# Nanobody design against a Nitrosomonas response regulator

The target is the DNA-binding response regulator paired with CusS in a Nitrosomonas two-component system, possibly just one domain of it.

Target sequence: MNILIIEDNQDIASSIYDYLKTFGYTIDAARDGTTGLRLAVTNNYDAIILDLSLPDMDGVDLCRTLRQEAQKVMPVLMLTVRNSLENKLEGFNAGADDYLTKPFALQELAARVKALTKPL

Starting nanobody (both chains are numbered sequentially): QVKLQESGGGLVQPGESLTLSCAVSVRLSRIRVMGWYRQAPGKQREMVASINHHGRLHYLDSVKGRFTVSRDNTKNTVKLQMNSLKPEDTAIYYCNALILTRSGLGDYWGQGTQVTVSS

In silico complex, binder last:
Amino acid sequence: MNILIIEDNQDIASSIYDYLKTFGYTIDAARDGTTGLRLAVTNNYDAIILDLSLPDMDGVDLCRTLRQEAQKVMPVLMLTVRNSLENKLEGFNAGADDYLTKPFALQELAARVKALTKPL
Amino acid sequence: QVKLQESGGGLVQPGESLTLSCAVSVRLSRIRVMGWYRQAPGKQREMVASINHHGRLHYLDSVKGRFTVSRDNTKNTVKLQMNSLKPEDTAIYYCNALILTRSGLGDYWGQGTQVTVSS
Repeated sequence: MNILIIEDNQDIASSIYDYLKTFGYTIDAARDGTTGLRLAVTNNYDAIILDLSLPDMDGVDLCRTLRQEAQKVMPVLMLTVRNSLENKLEGFNAGADDYLTKPFALQELAARVKALTKPL
Repeated sequence: QVKLQESGGGLVQPGESLTLSCAVSVRLSRIRVMGWYRQAPGKQREMVASINHHGRLHYLDSVKGRFTVSRDNTKNTVKLQMNSLKPEDTAIYYCNALILTRSGLGDYWGQGTQVTVSS
């Protein structure tokens, strides 16, 4: 199973990478939205872990572009410090499948990724 | 047919400047993200600079303050101004764009232009 991490914080990205590799995932990482969007458009990941706070674009806009203009359907787990109902609805309206607020436990992240990558 | 074509590469001495241009065969308003990438021999390709369709800019840390990306809508080009060039900037430079077409969002690359900064 192939996972894409789009996260500019290298400590967070490395922690997720190292933890998920123990489950046998193949993992690509991007440190900006430009590279992350290009990878997501050109490849077929089984899930994307998307930080909404990226240096070059809004992560909600990245997800919307991926769904509406690139017509990609792979699951998206959004990472964010915002946990209001309004922020969650905005993410889901852009096409996110799940939400995880920071700070998070790596075990919870892995459980959510597993749930998103289950066979339909 | 969408085409990207780089120009402006060459051999320069350290501290000199170059301007790279990427001519785009479609209106710049159809570009969702434009990026300049570089690849030195034996190294992985790395993103150097980007501009999205809202005009937001992003730069690789090692070029920040030296490189500037800009658009020229009149000439339908995207430019990379490279100042204070160093031997470590020696690479093939590629322009890349995600462009909205009738078949959706597509990934397009130029053929690359060589930039050599003498050591």

All structures and outcomes here are computed predictions, not measurements.

## Hydrophobic contacts and the CDR2 edge

Round 1 tests V33P+L98I+L100F. Binder Val33 rests on target Thr34, Leu98 on target Leu37, Arg38 and Val41, and Leu100 on target Glu69. Against the starting design, our first reference, the variant loses on predicted affinity. It has no reliable placement on the target. All three replacements are nonpolar, so shape may matter more than hydrophobicity alone.

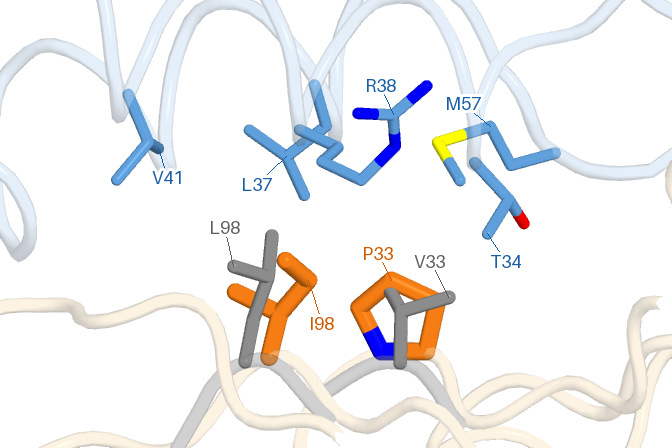
V33P and L98I near target Thr34, Leu37, Arg38 and Val41, with old side chains gray, new ones orange and target residues blue. Dashes in these pictures mark polar contacts in a single prediction; only those that persist from model to model count as bonds in the text.

Round 2 tests H53E+H58G+R102S. Binder His58 lies against target Asp32, Pro55 and Asp56, while His53 and Arg102 have no stable contacts. Under these edits, predicted affinity goes up sharply, and the variant becomes the reference. Gly58 only grazes Asp56, Ser102 stays free, and Glu53 sits near the like charge of target Glu69. Binder Arg56 gains contact with target Met57. Removing the histidine ring may let CDR2 settle better, but no edit can be credited alone.

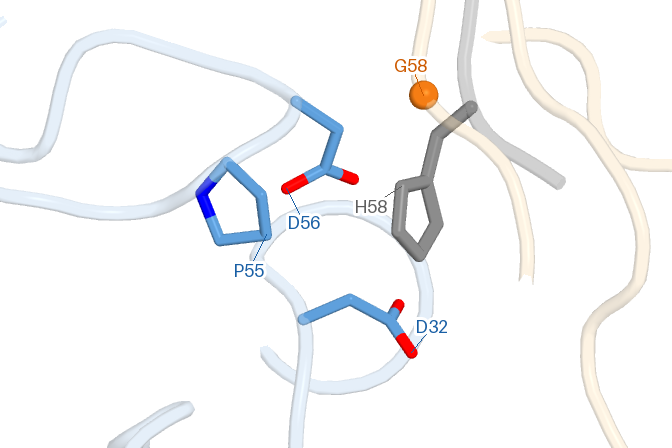
H58G beside target Asp32, Pro55 and Asp56.

## Polar contacts

Round 3 tests S50A+E53M+D107E. Binder Ser50 hydrogen-bonds to target Thr34, Glu53 is near target Glu69, and Asp107 lies against target Arg38 and Thr42. Versus the reference, the variant is predicted to bind much worse. Its position is unresolved, but alanine lacks the hydroxyl for the Thr34 bond, which is one plausible cost.

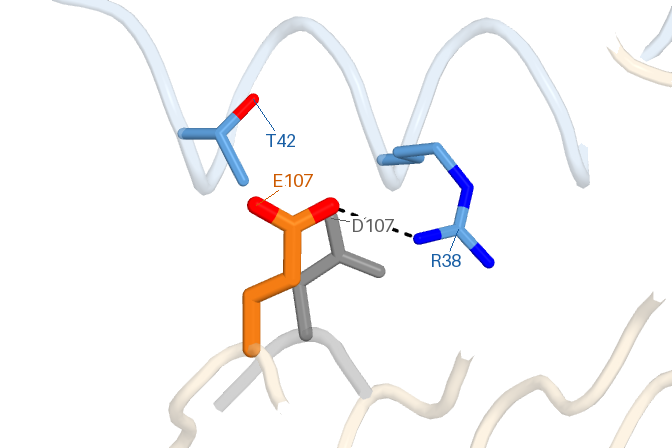
D107E beside target Arg38 and Thr42.

Round 4 tests R32K+N52L+R56L. Binder Arg32 forms a salt bridge with target Glu69, and Asn52 brushes target Asp56 and Met57. Arg56 lies against those two and hydrogen-bonds to the backbone of target Leu54. Following the edits, the modelled complex shows severely impaired binding and no dependable geometry. Leucine cannot replace Arg56's hydrogen bond, and lysine keeps Arg32's charge but perhaps not its reach.

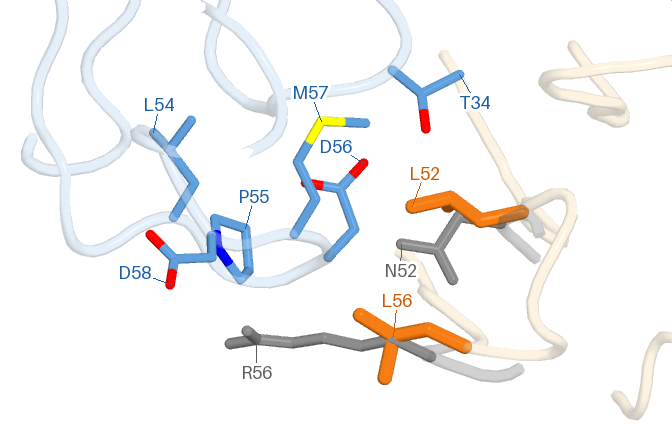
R56L and N52L near target Leu54, Asp56 and Met57.

## Around Glu69 and Thr34

Round 5 tests E53D+G104D+L105F. Binder Glu53 is near target Glu69, which Gly104 just touches. Leu105 covers target Glu69 and Ala70 and makes a backbone-to-backbone hydrogen bond with Glu69. If these edits are introduced, binding is expected to weaken greatly. The arrangement is uncertain, though Asp104 could repel Glu69 and a ring at 105 could displace the backbone.

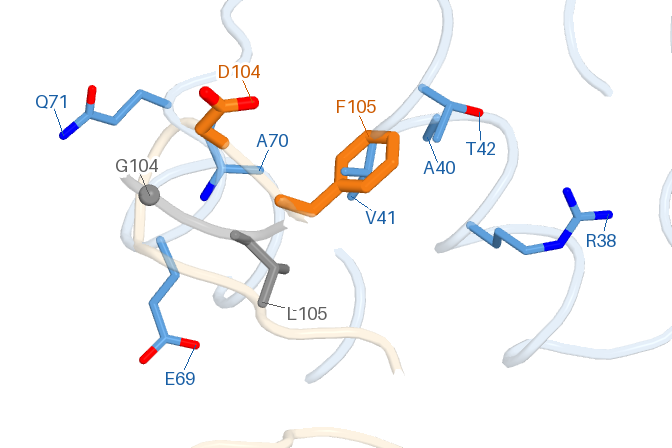
L105F and G104D, overlaid on the reference pose, near target Glu69 and Ala70.

Round 6 tests S50K+G58E+G104E. Binder Ser50 bonds to target Thr34, while Gly58 and Gly104 skim target Asp56 and Glu69 respectively. Against the reference, the variant loses heavily on predicted affinity. No trustworthy complex emerges. Both glutamates would face acidic residues, and lysine may be too long for the serine's place.

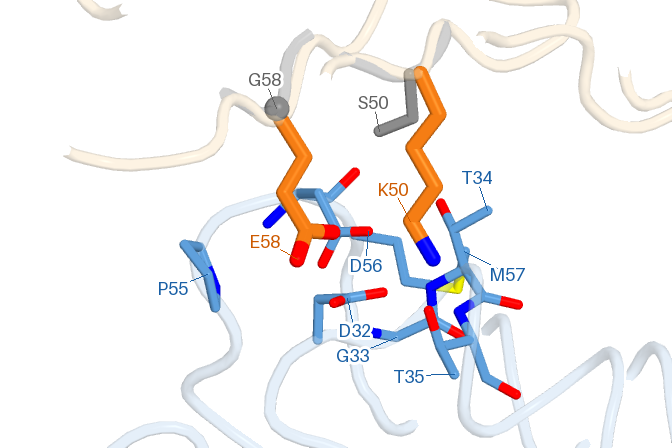
S50K and G58E, overlaid on the reference pose, near target Asp32, Thr34 and Asp56.

## The CDR3 leucines and their neighbors

Round 7 tests L98F+L100W+L105S. Binder Leu98 sits on target Leu37 and Arg38, Leu100 on target Glu69, and Leu105 on Glu69 and Ala70. Under these edits, predicted affinity drops steeply, with no clear binding mode. The aromatic rings may crowd the surface, while serine offers little to pack with.

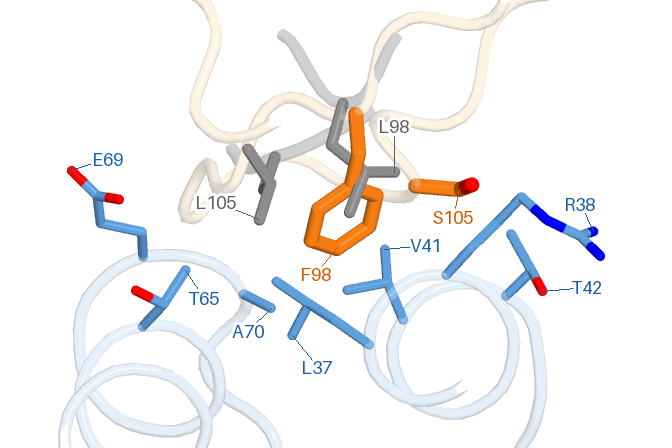
L105S and L98F, overlaid on the reference pose, near target Leu37, Arg38, Glu69 and Ala70.

Round 8 tests V33Y+L98Q+L105Y. Binder Val33 now touches target Thr34 and Met57, Leu98 meets target Leu37 and Arg38, and Leu105 meets target Glu69 and Ala70. Versus the reference, modelled binding is far worse. The new contacts cannot be read, but the tyrosines may be too bulky and glutamine a poor partner for Leu37.

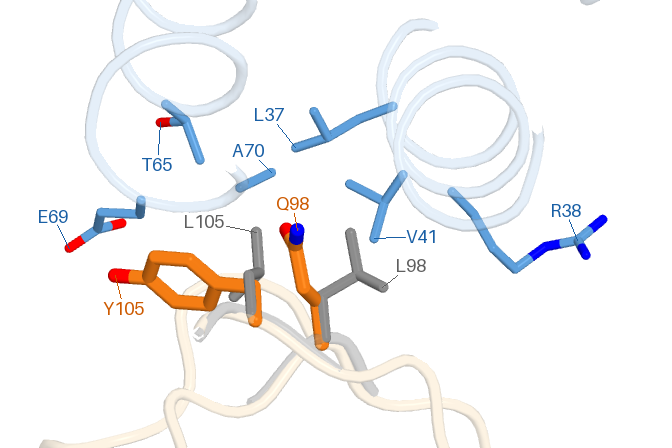
L105Y and L98Q, overlaid on the reference pose, near target Leu37, Arg38, Glu69 and Ala70.

Round 9 tests G35N+G58N+L100H. Binder Gly35 and Gly58 lightly touch target Thr34 and Asp56 respectively, and Leu100 leans on target Glu69. Following the edits, predicted binding is badly impaired and the placement is unreliable. The glycines may provide clearance that asparagine takes away.

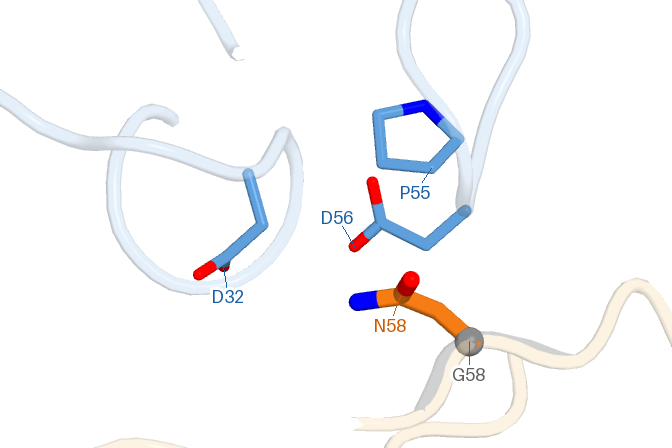
G58N, overlaid on the reference pose, near target Asp32, Pro55 and Asp56.

Round 10 tests S50R+L100T+D107Y. Binder Ser50 bonds to target Thr34, Leu100 contacts target Glu69, and Asp107 contacts target Arg38 and Thr42. With these edits, binding is expected to weaken considerably. No firm structure shows why, but arginine may crowd Thr34, and tyrosine removes a negative charge beside Arg38.

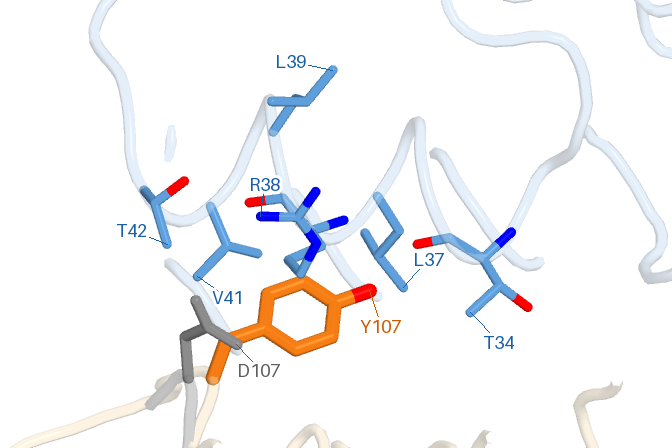
D107Y, overlaid on the reference pose, near target Arg38 and Thr42.

## The target loop around Asp56

Round 11 tests R56S+L57M+G58E. Binder Arg56 bonds to the target's Leu54 backbone and lies along its Asp56 and Met57. Binder Leu57 grazes target Pro55 and Asp56, and Gly58 grazes Asp56. Against the reference, the variant loses by a wide margin on predicted affinity.

Ser56 keeps only the Asp56 contact, binder Met57 has no lasting partner, and Glu58 approaches the like-charged target Asp32. Elsewhere, binder Tyr37 moves its hydrogen bond from target Thr35 to Arg38, and Leu98 gains target Val41. Binder Arg32 loses its packing on Glu69, and Met47 leaves Asp32. The lost arginine contacts and added repulsion probably shift the whole interface.

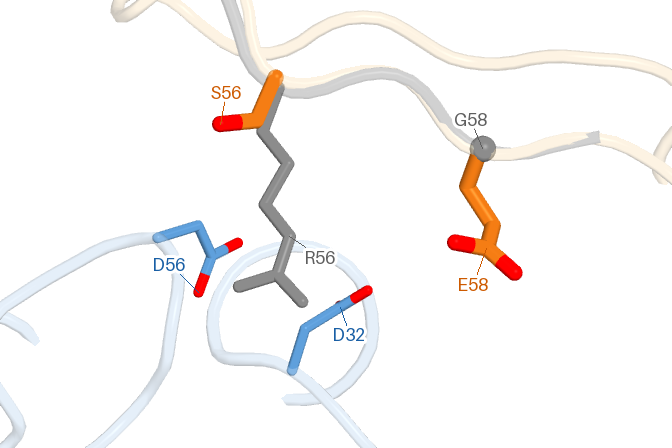
R56S and G58E near target Asp32 and Asp56, with the old binder overlaid on the new pose.

Round 12 tests R56M+L57I+L98N. Binder Arg56 holds target Leu54, Asp56 and Met57, Leu57 skims target Pro55 and Asp56, and Leu98 rests on target Leu37 and Arg38. Under these edits, predicted affinity falls sharply, leaving no credible pose. Methionine is long but cannot donate arginine's hydrogen bond, and asparagine probably packs less well than leucine.

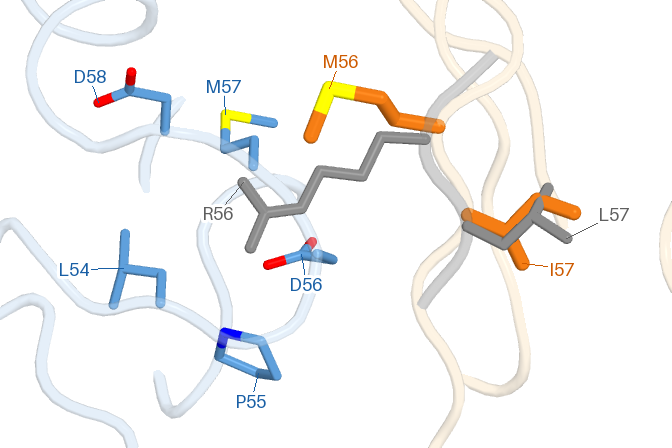
R56M and L57I, overlaid on the reference pose, near target Leu54, Pro55, Asp56 and Met57.

## CDR1 and its surroundings

Round 13 tests V33S+G35F+L105K. Binder Val33 contacts target Thr34 and Met57, Gly35 brushes Thr34, and Leu105 covers target Glu69 and Ala70. Versus the reference, the variant is predicted to bind far worse, and its orientation is unclear. Lysine could in principle pair with Glu69, but any gain may be outweighed by lost packing or crowding from Phe35.

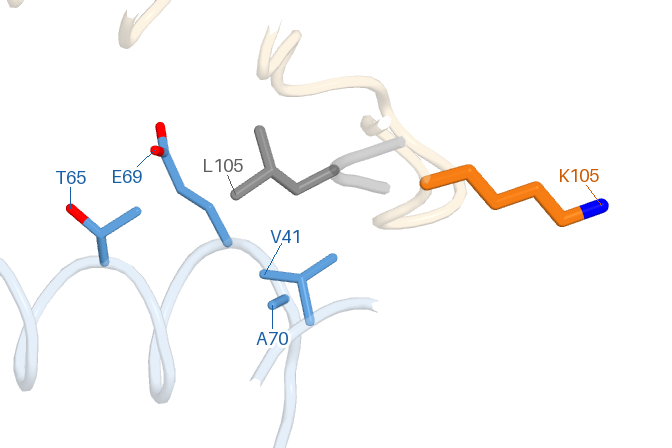
L105K, overlaid on the reference pose, near target Glu69 and Ala70.

Round 14 tests V33I+G58D+N96S. Binder Val33 sits on target Thr34 and Met57, while Gly58 and Asn96 just reach target Asp56 and Arg38 respectively. Following the edits, the modelled complex shows greatly impaired binding and no settled structure. Two edits are modest, which casts suspicion on Asp58, an added side chain and charge near target Asp32 and Asp56.

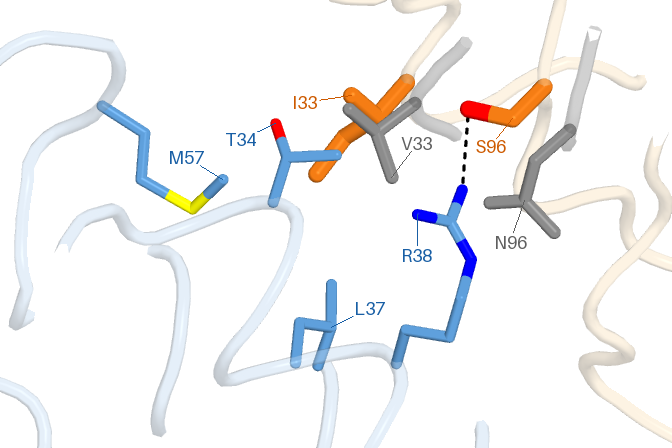
V33I and N96S near target Thr34, Arg38 and Met57.

Round 15 tests R32P+G58R+D107F. Binder Arg32 pairs with target Glu69, Gly58 skims target Asp56, and Asp107 meets target Arg38 and Thr42. If these edits are introduced, binding is expected to weaken drastically. The docking is uncertain. Proline cannot form the salt bridge and phenylalanine cannot complement Arg38's charge, so any attraction from Arg58 could be masked.

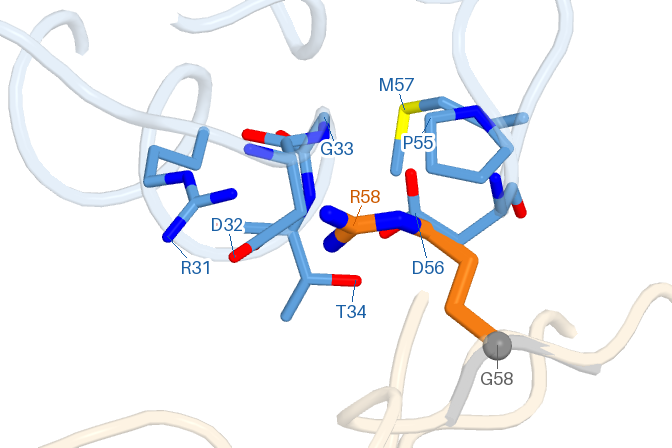
G58R, overlaid on the reference pose, near target Asp32, Pro55 and Asp56.

Round 16 tests I31V+M34V+G55D. Binder Ile31, Met34 and Gly55 have no persistent target contacts. Against the reference, the variant wins on predicted affinity and replaces it. The new residues also lack steady contacts, so the interface does not explain the gain. An indirect effect on loop shape is possible.

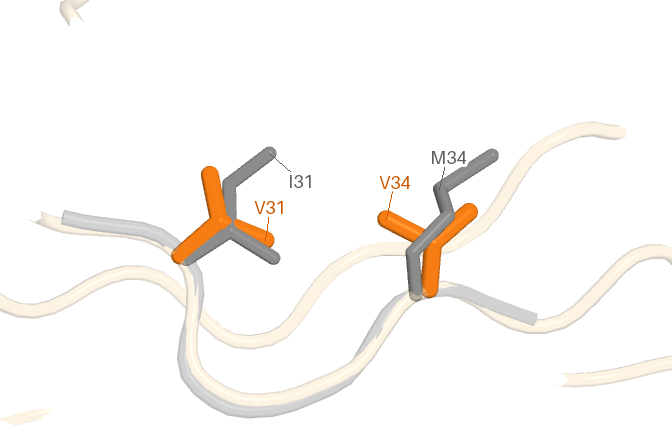
I31V and M34V, with no target residue close enough to draw.

## What the predictions favor

The best design carries H53E+H58G+R102S and I31V+M34V+G55D. It is predicted to bind far better than the start, with moderate confidence in the modelled interface.

Final sequence: QVKLQESGGGLVQPGESLTLSCAVSVRLSRVRVVGWYRQAPGKQREMVASINEHDRLGYLDSVKGRFTVSRDNTKNTVKLQMNSLKPEDTAIYYCNALILTSSGLGDYWGQGTQVTVSS

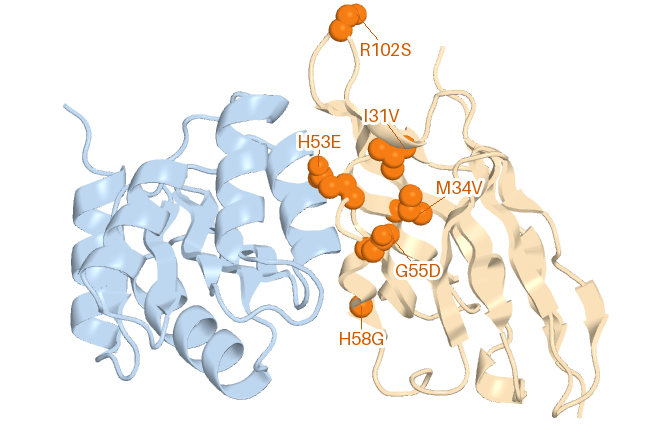
The final complex, with the target pale blue, the binder pale orange and side chains changed from the start as orange spheres.

Every round combines three edits, so preferences at single positions are inferences. The predictions favor keeping binder Arg32 for the salt bridge to target Glu69, and Arg56 for the target's Leu54 backbone, Asp56 and Met57. Target Thr34 suits small partners: the binder's Ser50 hydroxyl and compact Val33.

In CDR3, they favor Leu98 against target Leu37 and Arg38, Leu100 and Leu105 around target Glu69, and the short, acidic Asp107 beside target Arg38 and Thr42. The framework residues Tyr37, Met47 and Trp109, never edited, contact target Thr35, Asp32 and Arg38 respectively.

The predictions favor retaining glycine at binder positions 35, 58 and 104. They argue against aromatic or polar replacements for the CDR3 leucines, long side chains at 50, and acidic ones at 58 or 104.